The target was a putative nickel-responsive regulator from Alphaproteobacteria.

Target sequence: MSNETPGLARLSMSLPADLFRQLDMMVEERGLPSRSQLIAELIRHSLAEHEAYTRPDEMLAGTITLVYRGDRGRVRHQLAQTQAEYLKEVISSQHVFLEDDQSLEVLLVQGPAVLLKELCDALRRVRGVHQLQLVTTTSLLPPLYEQDAGDVA

Starting minibinder sequence: DPKTVRADVRASLERRGDKLFLIVNIVATVKRKSGTRTWPYTFIILLKPGDSPRELAEEVTYDVLSMHLQ

Folding the sequences together gives this model.
């Protein structure tokens, strides 16, 4: 496989005008030289998510970033209950209470692609969650916690 | 496999401009015969008038413990 001289394909597309304007705003905001480069980056990102579909047992590391409305404790508790079924995959989390009764949670995760997808789907179903994104890599994390060799077994 | 669960909790207040934050760091430790694992959790909570920092810290600690006691 050679990436230094790939053949180029041409693509023509029509987009809703508002979406097209948003695409151009993203190109400018990211400092990219072209729409083609932004689209290629979006496709590569989507292909990483596709791995859960095609290689379900592949070990991935990553983050789940979600935003939810409500600081009443109910949403936080439901998110915790959901995470309890995935404690092998969840490494840590950080919770930030934002203004306007919104909260941000970031989960550091590692596990089989299919389980990370299942966790995301379960978190997405919690009422109050309105944004959720998983970002993954195949570069696995080193141990992020210690095992006390003298205290076990 | 029986397990024990412990939470080590540290809470502090931090002022940033006209806002006051409660910061709760929790390390959950689960010990089993097969090994010991820890999970760190951080909660950064903007305090509103009428909030009890103690009650909020207890609430998030309870959520963490309940996750690991299931």
């Amino acid at each position: 496989m050679s990436n230094e001289t790939p053949g180029l394909a041409r693509l023509s597309m029509s987009l809703p005008a508002d979406l097209f304007r948003q695409l151009d705003m993203m190109v400018e905001e990211r400092g990219l030289p072209s729409r083609s480069q932004l689209i290629a980056e979006l496709i590569r990102h989507s292909l990483a998510e596709h791995e859960a579909y095609t290689r379900p047992d592949e070990m991935l590391a990553g983050t789940i970033t979600l935003v939810y409305r409500g600081d009443r404790g109910r949403v936080r508790h439901q998110l915790a209950q959901t995470q309890a079924e995935y404690l092998k995959e969840v490494i840590s989390s950080q919770h930030v209470f934002l203004e306007d009764d919104q909260s941000l949670e970031v989960l550091l995760v590692q596990g089989p692609a299919v389980l990370l997808k299942e966790l995301c789907d379960a978190l997405r179903r919690v009422r109050g969650v309105h944004q959720l994104q998983l970002v993954t890599t195949t570069s696995l994390l080193p141990p992020l916690y210690e095992q006390d060799a003298g205290d076990v077994a | 496999d029986p397990k024990t669960v412990r939470a080590d909790v540290r809470a502090s207040l931090e002022r940033r401009g006209d806002k006051l934050f409660l910061i709760v760091n929790i390390v959950a430790t689960v010990k089993r015969k097969s090994g010991t694992r820890t999970w760190p959790y951080t909660f950064i909570i903007l305090l509103k008038p009428g909030d009890s920092p103690r009650e909020l810290a207890e609430e998030v600690t309870y959520d963490v413990l309940s996750m690991h006691l299931q």

Every structure here, and every verdict on whether an edit helped, hurt or preserved binding, was computed rather than measured.

All told, the R37S/I44R mutant was predicted to bind far more weakly than the starting design, which remained the current lead. In the binder's third strand, Arg37 had hydrogen-bonded to target Tyr145 and to the target backbone at Leu87, Lys88 and Val90. Binder Ile44 had paired its backbone with target His95 and Phe97 while resting against Val96. The mutant could not be placed reliably on the target, so its contacts were unknown, and neither edit could be blamed alone.

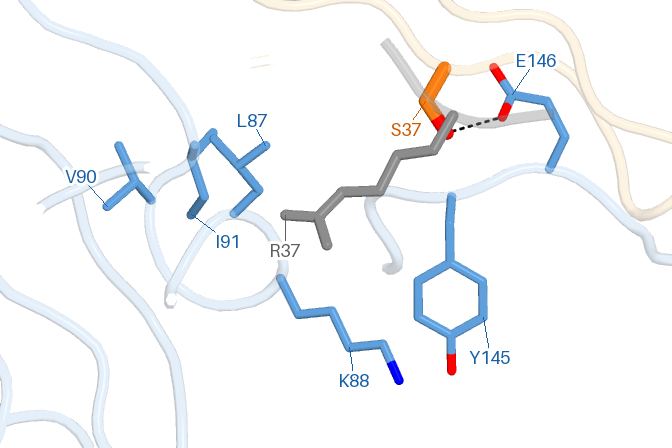
R37S is shown near target Leu87, Lys88, Val90 and Tyr145, with the old side chain gray, the new one orange and target residues blue. In every panel, a dashed line is a polar contact in that particular model; the text counts only contacts that most of the models share.

For the T36R mutant, the predicted strength of binding persisted. Binder Thr36, in the third strand, had only grazed target Glu146 and Gln147, whereas arginine formed a salt bridge with target Asp148. A charge pair on a loop may gain little once the costs of shedding water and restricting motion are paid. The edit was not kept.

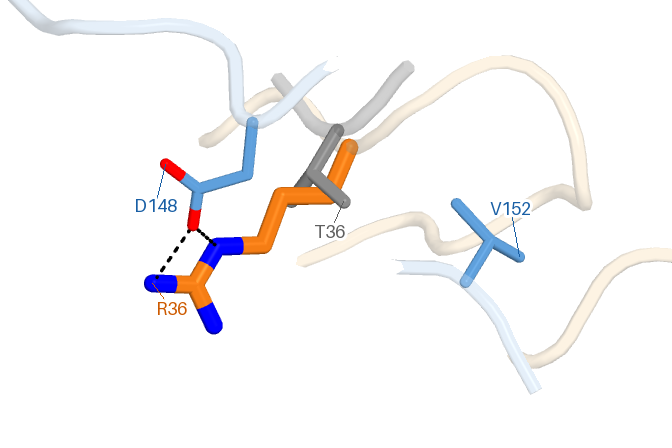
T36R is shown with target Asp148 and Val152.

With F43Y, modelled binding came out stronger than for the current lead. Binder Phe43, in the third strand, had leaned on target His95, and tyrosine kept that contact while also reaching target Phe97. A slightly longer aromatic side chain probably covered the target's rings better. This mutant became the current lead.

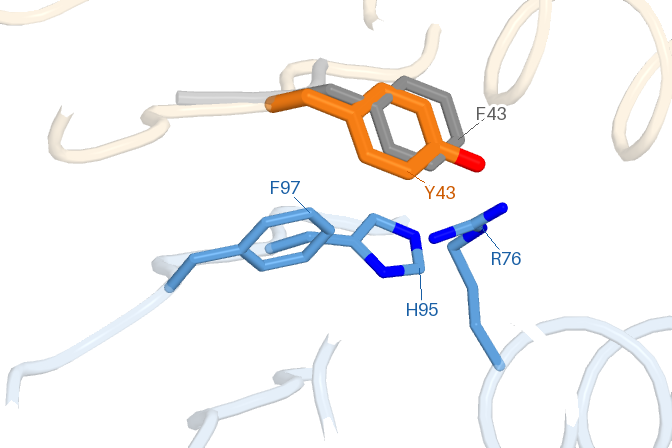
F43Y is shown with target Arg76, His95 and Phe97.

Computed against the current lead, Y43S was negative for binding. Binder Tyr43 had lain against target His95 and Phe97, but serine scarcely reached His95. Both side chains carry a hydroxyl, so the comparison suggested that the bulk and reach of the ring mattered. Tyr43 stayed.

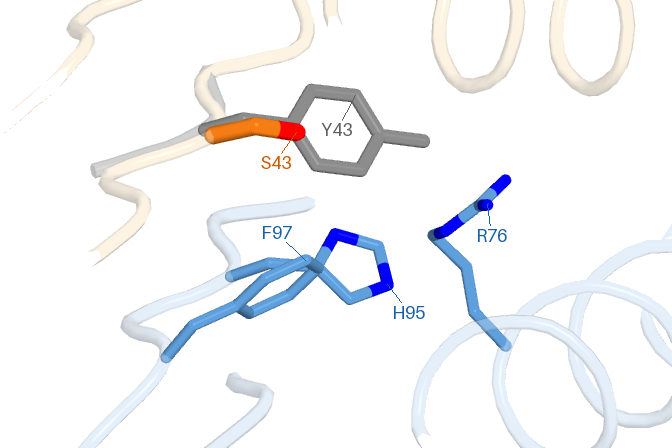
Y43S is shown with target Arg76, His95 and Phe97.

All told, the R37Y mutant was expected to bind more weakly than the current lead. Binder Arg37 had hydrogen-bonded to the backbone of target Leu87 and Val90 and rested on Tyr145, while tyrosine only sat against target Gln147. Arginine can donate hydrogen bonds to several backbone carbonyls at once, a role tyrosine probably could not fill. Arg37 was retained.

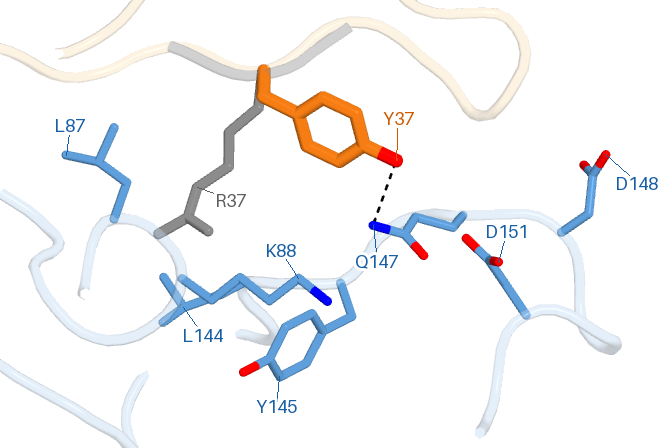
R37Y is shown with target Leu87, Tyr145 and Gln147.

For the I44T mutant, the computed strength of binding held steady. Like isoleucine, binder Thr44 paired its backbone with target His95 and Phe97 and touched Val96, although binder Thr42 lost contact with target Gln94. Strand pairing uses main-chain atoms, which may explain why a smaller, more polar side chain was tolerated. The current lead kept Ile44.

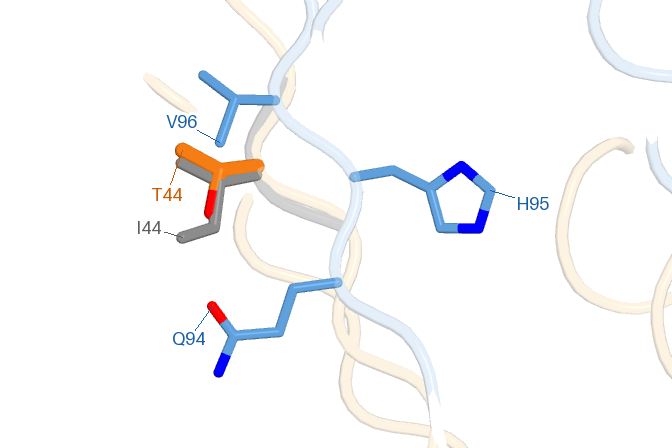
I44T is shown with target Gln94, His95 and Val96.

With R37M/K48I, predicted binding came out weaker than for the current lead. Binder Met37 still lay against target Tyr145 but could not supply arginine's hydrogen bonds to the target backbone. In a binder loop, replacing Lys48 traded a salt bridge with target Asp101 for packing against target Arg72. Either loss of polar contact could have been responsible, and neither edit was kept.

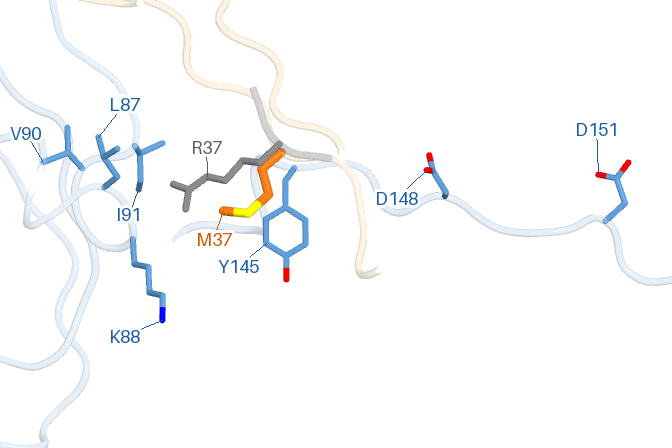
R37M is shown with target Leu87, Val90 and Tyr145.

Computed against the current lead, I44W was flat for binding. Binder Trp44 preserved the backbone pairing with target His95 and Phe97 and the contact with Val96. Nearby, binder Pro40 met target Tyr145, while binder Thr42 left target Gln94. Since both threonine and tryptophan were tolerated, side-chain size seemed to matter little here. Ile44 again stayed.

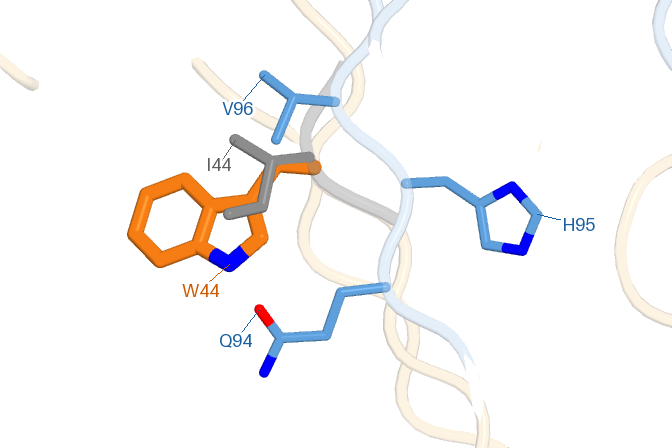
I44W is shown with target Gln94, His95 and Val96.

All told, the D63Q mutant was predicted to bind about as well as the current lead. Asp63, on the binder's helix, had formed a salt bridge with target Arg76 and a hydrogen bond with His77. Glutamine hydrogen-bonded to Arg76 and reached target Ala80, while binder Val60 lost touch with Arg76. The new contacts may have offset the lost ones. The edit was not carried forward.

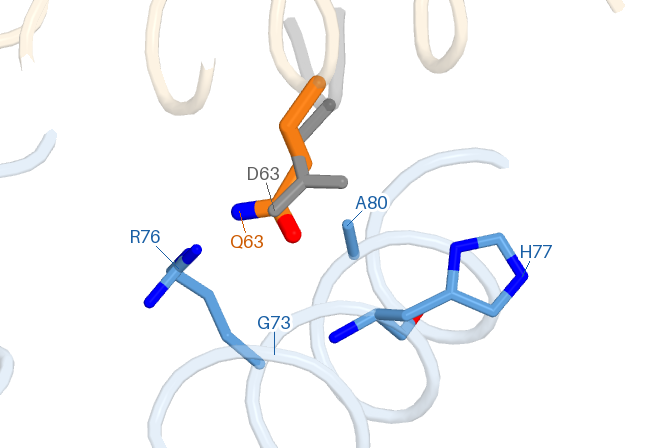
D63Q is shown with target Arg76, His77 and Ala80.

For the K3F/M67I mutant, the modelled strength of binding shrank sharply. Binder Lys3, in a loop, had brushed target Ala153, and phenylalanine found no stable partner. On the binder's helix, Ile67 met target Ala80 and Ala84 as methionine had, but Val60 parted from target Arg76. Branching near the backbone may have suited the helix poorly, though the contacts did not explain so large a drop or separate the edits. Both were dropped.

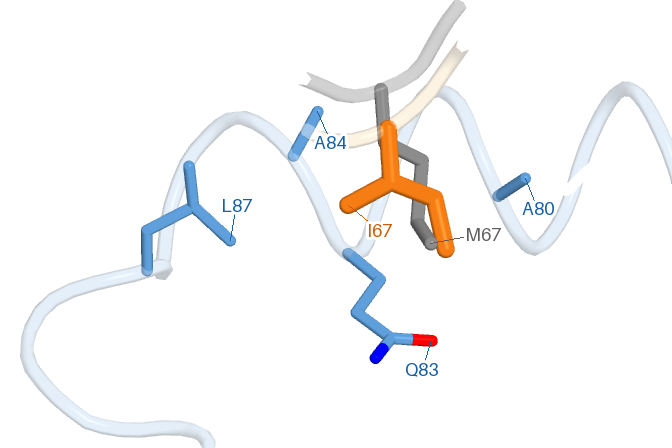
M67I is shown with target Ala80, Ala84 and Leu87.

With T36R, now made alongside Tyr43, predicted binding came out stronger than for the current lead. Binder Thr36 had skimmed target Glu146, Gln147 and Val152, and arginine made similarly faint contact with Glu146, Ala149 and Val152. Positive charge might suit this acidic target tail, but the contacts did not explain why an edit that was neutral earlier helped here. The mutant became the current lead, carrying T36R/F43Y.

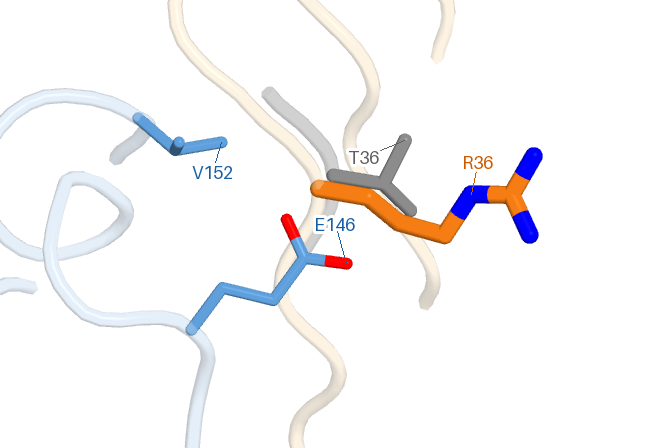
T36R is shown with target Glu146 and Val152.

Computed against the current lead, S34Y/Q70F was strongly negative for binding. At binder loop position 34, tyrosine, like serine, only brushed the target's tail. At the binder's end, phenylalanine gave up the hydrogen bond between Gln70 and target Gln81. Binder Val30 and Arg32 also lost their hold on target Val152. Either edit could have caused the decline, and neither was kept.

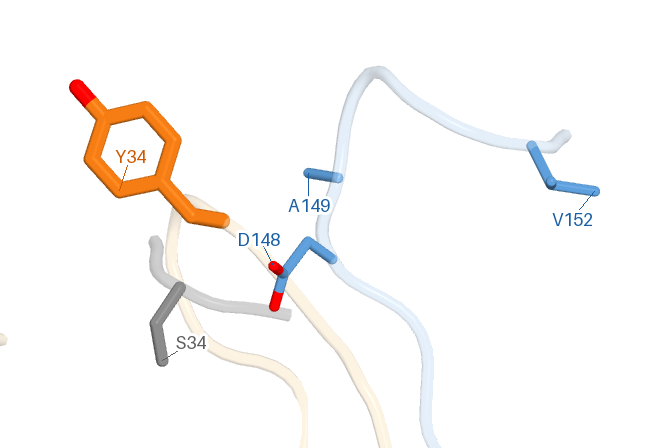
S34Y is shown with target Asp148, Ala149 and Val152.

All told, the R37M/M67V mutant was expected to bind far more weakly than the current lead. Binder Arg37 had hydrogen-bonded to the backbone of target Leu87, Lys88 and Val90 and nestled against the tail, whereas methionine made no lasting contact. Binder Val30 and Arg32 also released target Val152. Binder Val67 kept target Ala80 and Ala84 and added Leu87. The earlier results made losing arginine a likely contributor, without clearing valine. Both edits were discarded.

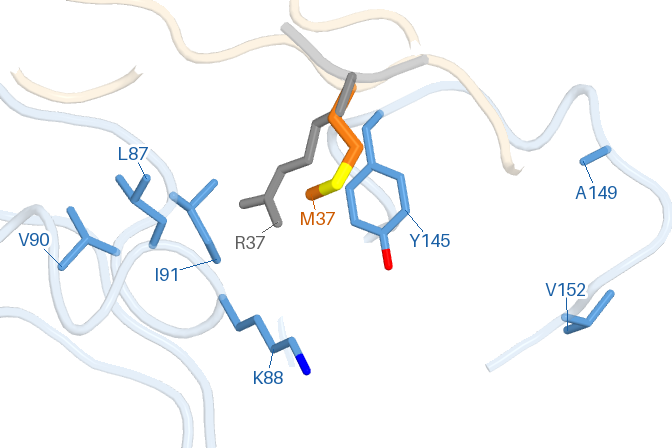
R37M is shown with target Leu87, Lys88, Val90 and Val152.

For the G35H/Y62S mutant, the predicted strength of binding fell steeply. Binder Gly35, in the third strand, had lightly touched the target's tail, and histidine only grazed target Gln147. On the binder's helix, serine lost the faint contact of Tyr62 with target His77. Binder Lys19 and Arg36 gained packing against target Glu99 and Asp148, respectively, but binder Val30 and Arg32 let go of target Val152. Replacing glycine may have restricted the backbone, though that edit was not isolated. The current lead stood.

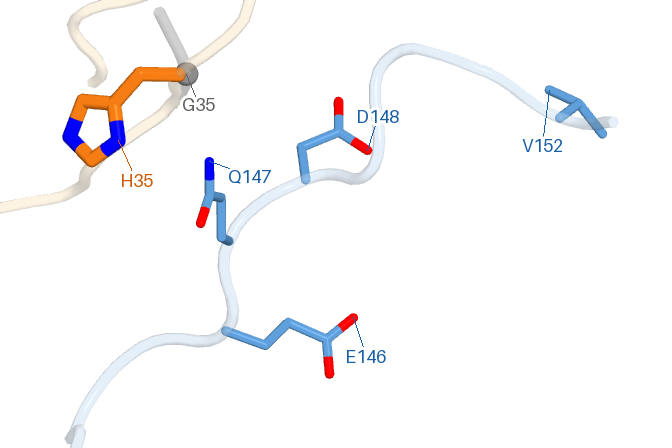
G35H is shown with target Glu146, Gln147, Asp148 and Val152.

With K33A, computed binding came out weaker than for the current lead. Neither lysine nor alanine at this binder loop position made a stable target contact, yet binder Val30 and Arg32 lost target Val152. The effect was possibly indirect, through the loop's shape or the removal of positive charge near an acidic tail. Lys33 stayed.

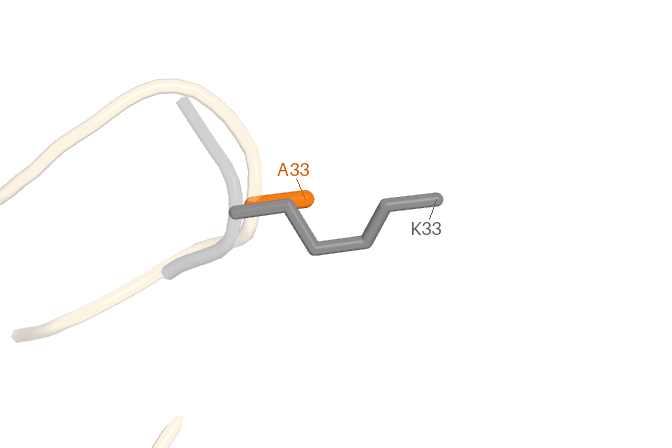
K33A is shown, with no target residue close enough to draw.

Computed against the current lead, S34L/Y62E was heavily negative for binding. Binder Ser34 had made only glancing contact with target Asp148 and Val152, as had binder Tyr62 with target His77. The mutant gave no trustworthy arrangement of the complex, and those light contacts did not account for the loss. Neither edit was adopted.

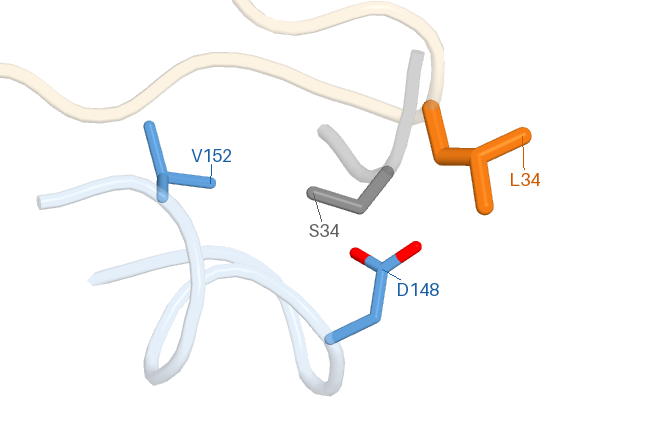
S34L is shown laid onto the earlier design's pose, with target Asp148 and Val152.

All told, the T38S/E59D mutant was predicted to bind more strongly than the current lead. Binder position 38, in the third strand, had no lasting target contact before or after. On the binder's helix, shortening Glu59 to aspartate reduced a salt bridge with target Arg76 to a slight touch. Elsewhere, binder Arg36 gained a backbone hydrogen bond to target Asp148, binder Asp63 settled against target His77, and binder Pro40 replaced Arg37 against target Tyr145. Small adjustments across the interface may have outweighed the lost bridge, but neither edit could be credited alone. Both joined the current lead.

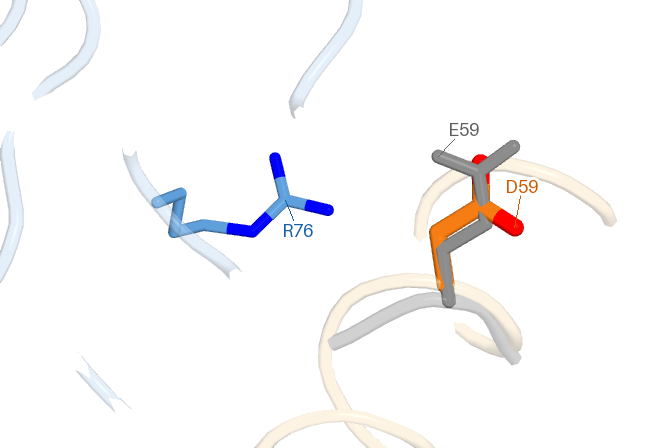
E59D is shown with target Arg76.

For the Y43Q/I45E mutant, the modelled strength of binding shrank greatly. Binder Gln43 still met target His95, as tyrosine had. Further along the strand, replacing Ile45 exchanged packing against target Phe97 for a salt bridge with target Arg72, which also paired with binder Asp51. Binder Arg32 and Arg36 lost hydrogen bonds to the target's tail, and binder Tyr62 left target His77. New charge pairs apparently could not make up for stripping hydrophobic surface from this strand. Both edits were dropped.

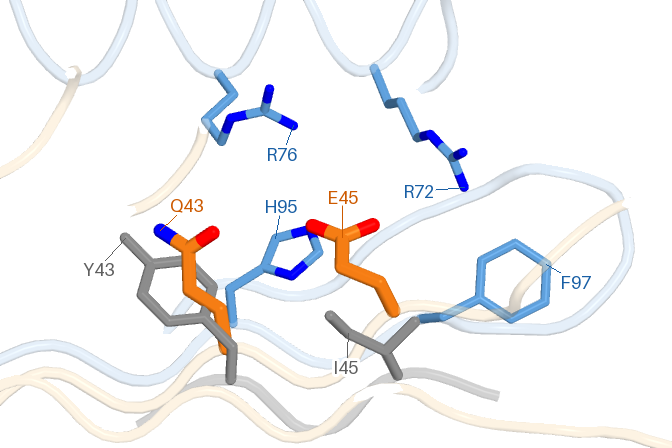
Y43Q/I45E is shown with target Arg72, Arg76, His95 and Phe97.

With W39F, predicted binding came out far weaker than for the current lead. Binder Trp39, in the third strand, had hydrogen-bonded to the target backbone at Leu87 and Val90 while lying against Leu87, Ile91 and Ala153. Phenylalanine kept only the packing with Leu87, and binder Val30 and Arg32 lost target Val152, although binder Arg37 regained target Tyr145. Phenylalanine lacks both the ring NH and the breadth of tryptophan, and probably both mattered. Trp39 stayed.

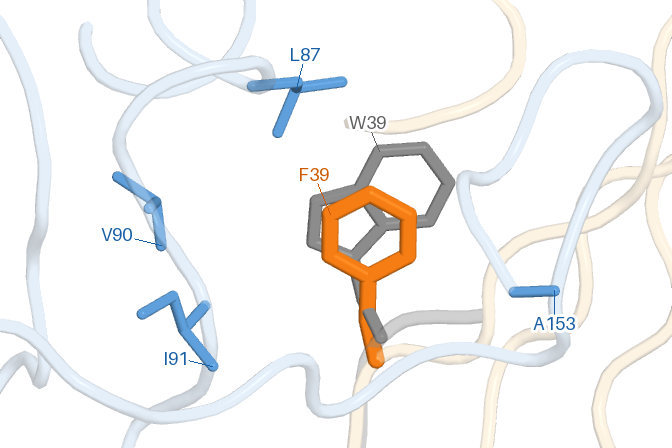
W39F is shown with target Leu87, Val90, Ile91 and Ala153.

The best design overall carried T36R/T38S/F43Y/E59D. It was predicted to bind far more strongly than the starting design, with a confidently modelled interface.

Final sequence: DPKTVRADVRASLERRGDKLFLIVNIVATVKRKSGRRSWPYTYIILLKPGDSPRELAEDVTYDVLSMHLQ

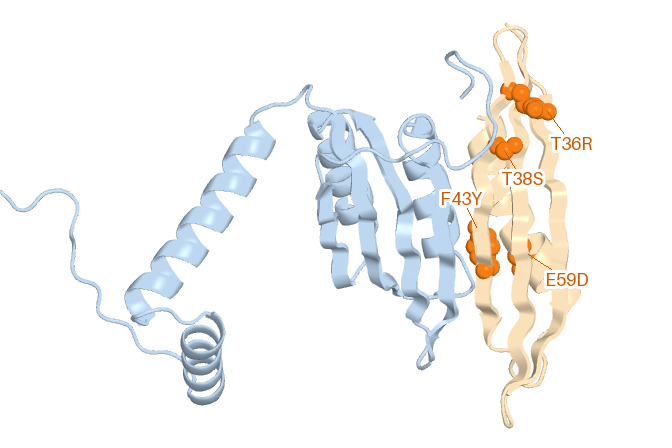
The whole final complex is shown with the target pale blue, the binder pale orange and the side chains that differ from the start as orange spheres.

The predictions favored a binder whose third strand paired with the target's strand, through backbone hydrogen bonds from binder Pro40, Thr42 and Ile44 to target Ser93, His95 and Phe97. Binder position 44 accepted isoleucine, threonine or tryptophan, but its neighbors seemed more selective. Tyrosine did best among the residues tried at 43, beside target His95, and hydrophobic Ile45 covered target Phe97. The clearest preferences were for binder Arg37 and Trp39, large side chains that both packed against the target and donated hydrogen bonds to its loop around Leu87 and Val90.

On the binder's helix, the favored design set Met67 against target Ala80 and Ala84, and Asp63 against target Arg76 and His77, with glutamine serving about equally at 63. A salt bridge from binder position 59 was dispensable, at least alongside Ser38. Near the target's acidic tail, the predictions favored binder Lys33 and, in the presence of Tyr43, Arg36, with binder Val30 and Arg32 holding target Val152.

The predictions argued against replacing binder Arg37 or Trp39, shrinking Tyr43 to serine, or making positions 43 and 45 polar together. Edits at binder positions 34, 35, 62 and 67 also called for caution, although each was seen only with a second edit. Above all, the modelled target favored a binder that satisfied its exposed backbone and covered its hydrophobic side chains, while an added salt bridge was no assurance of stronger predicted binding.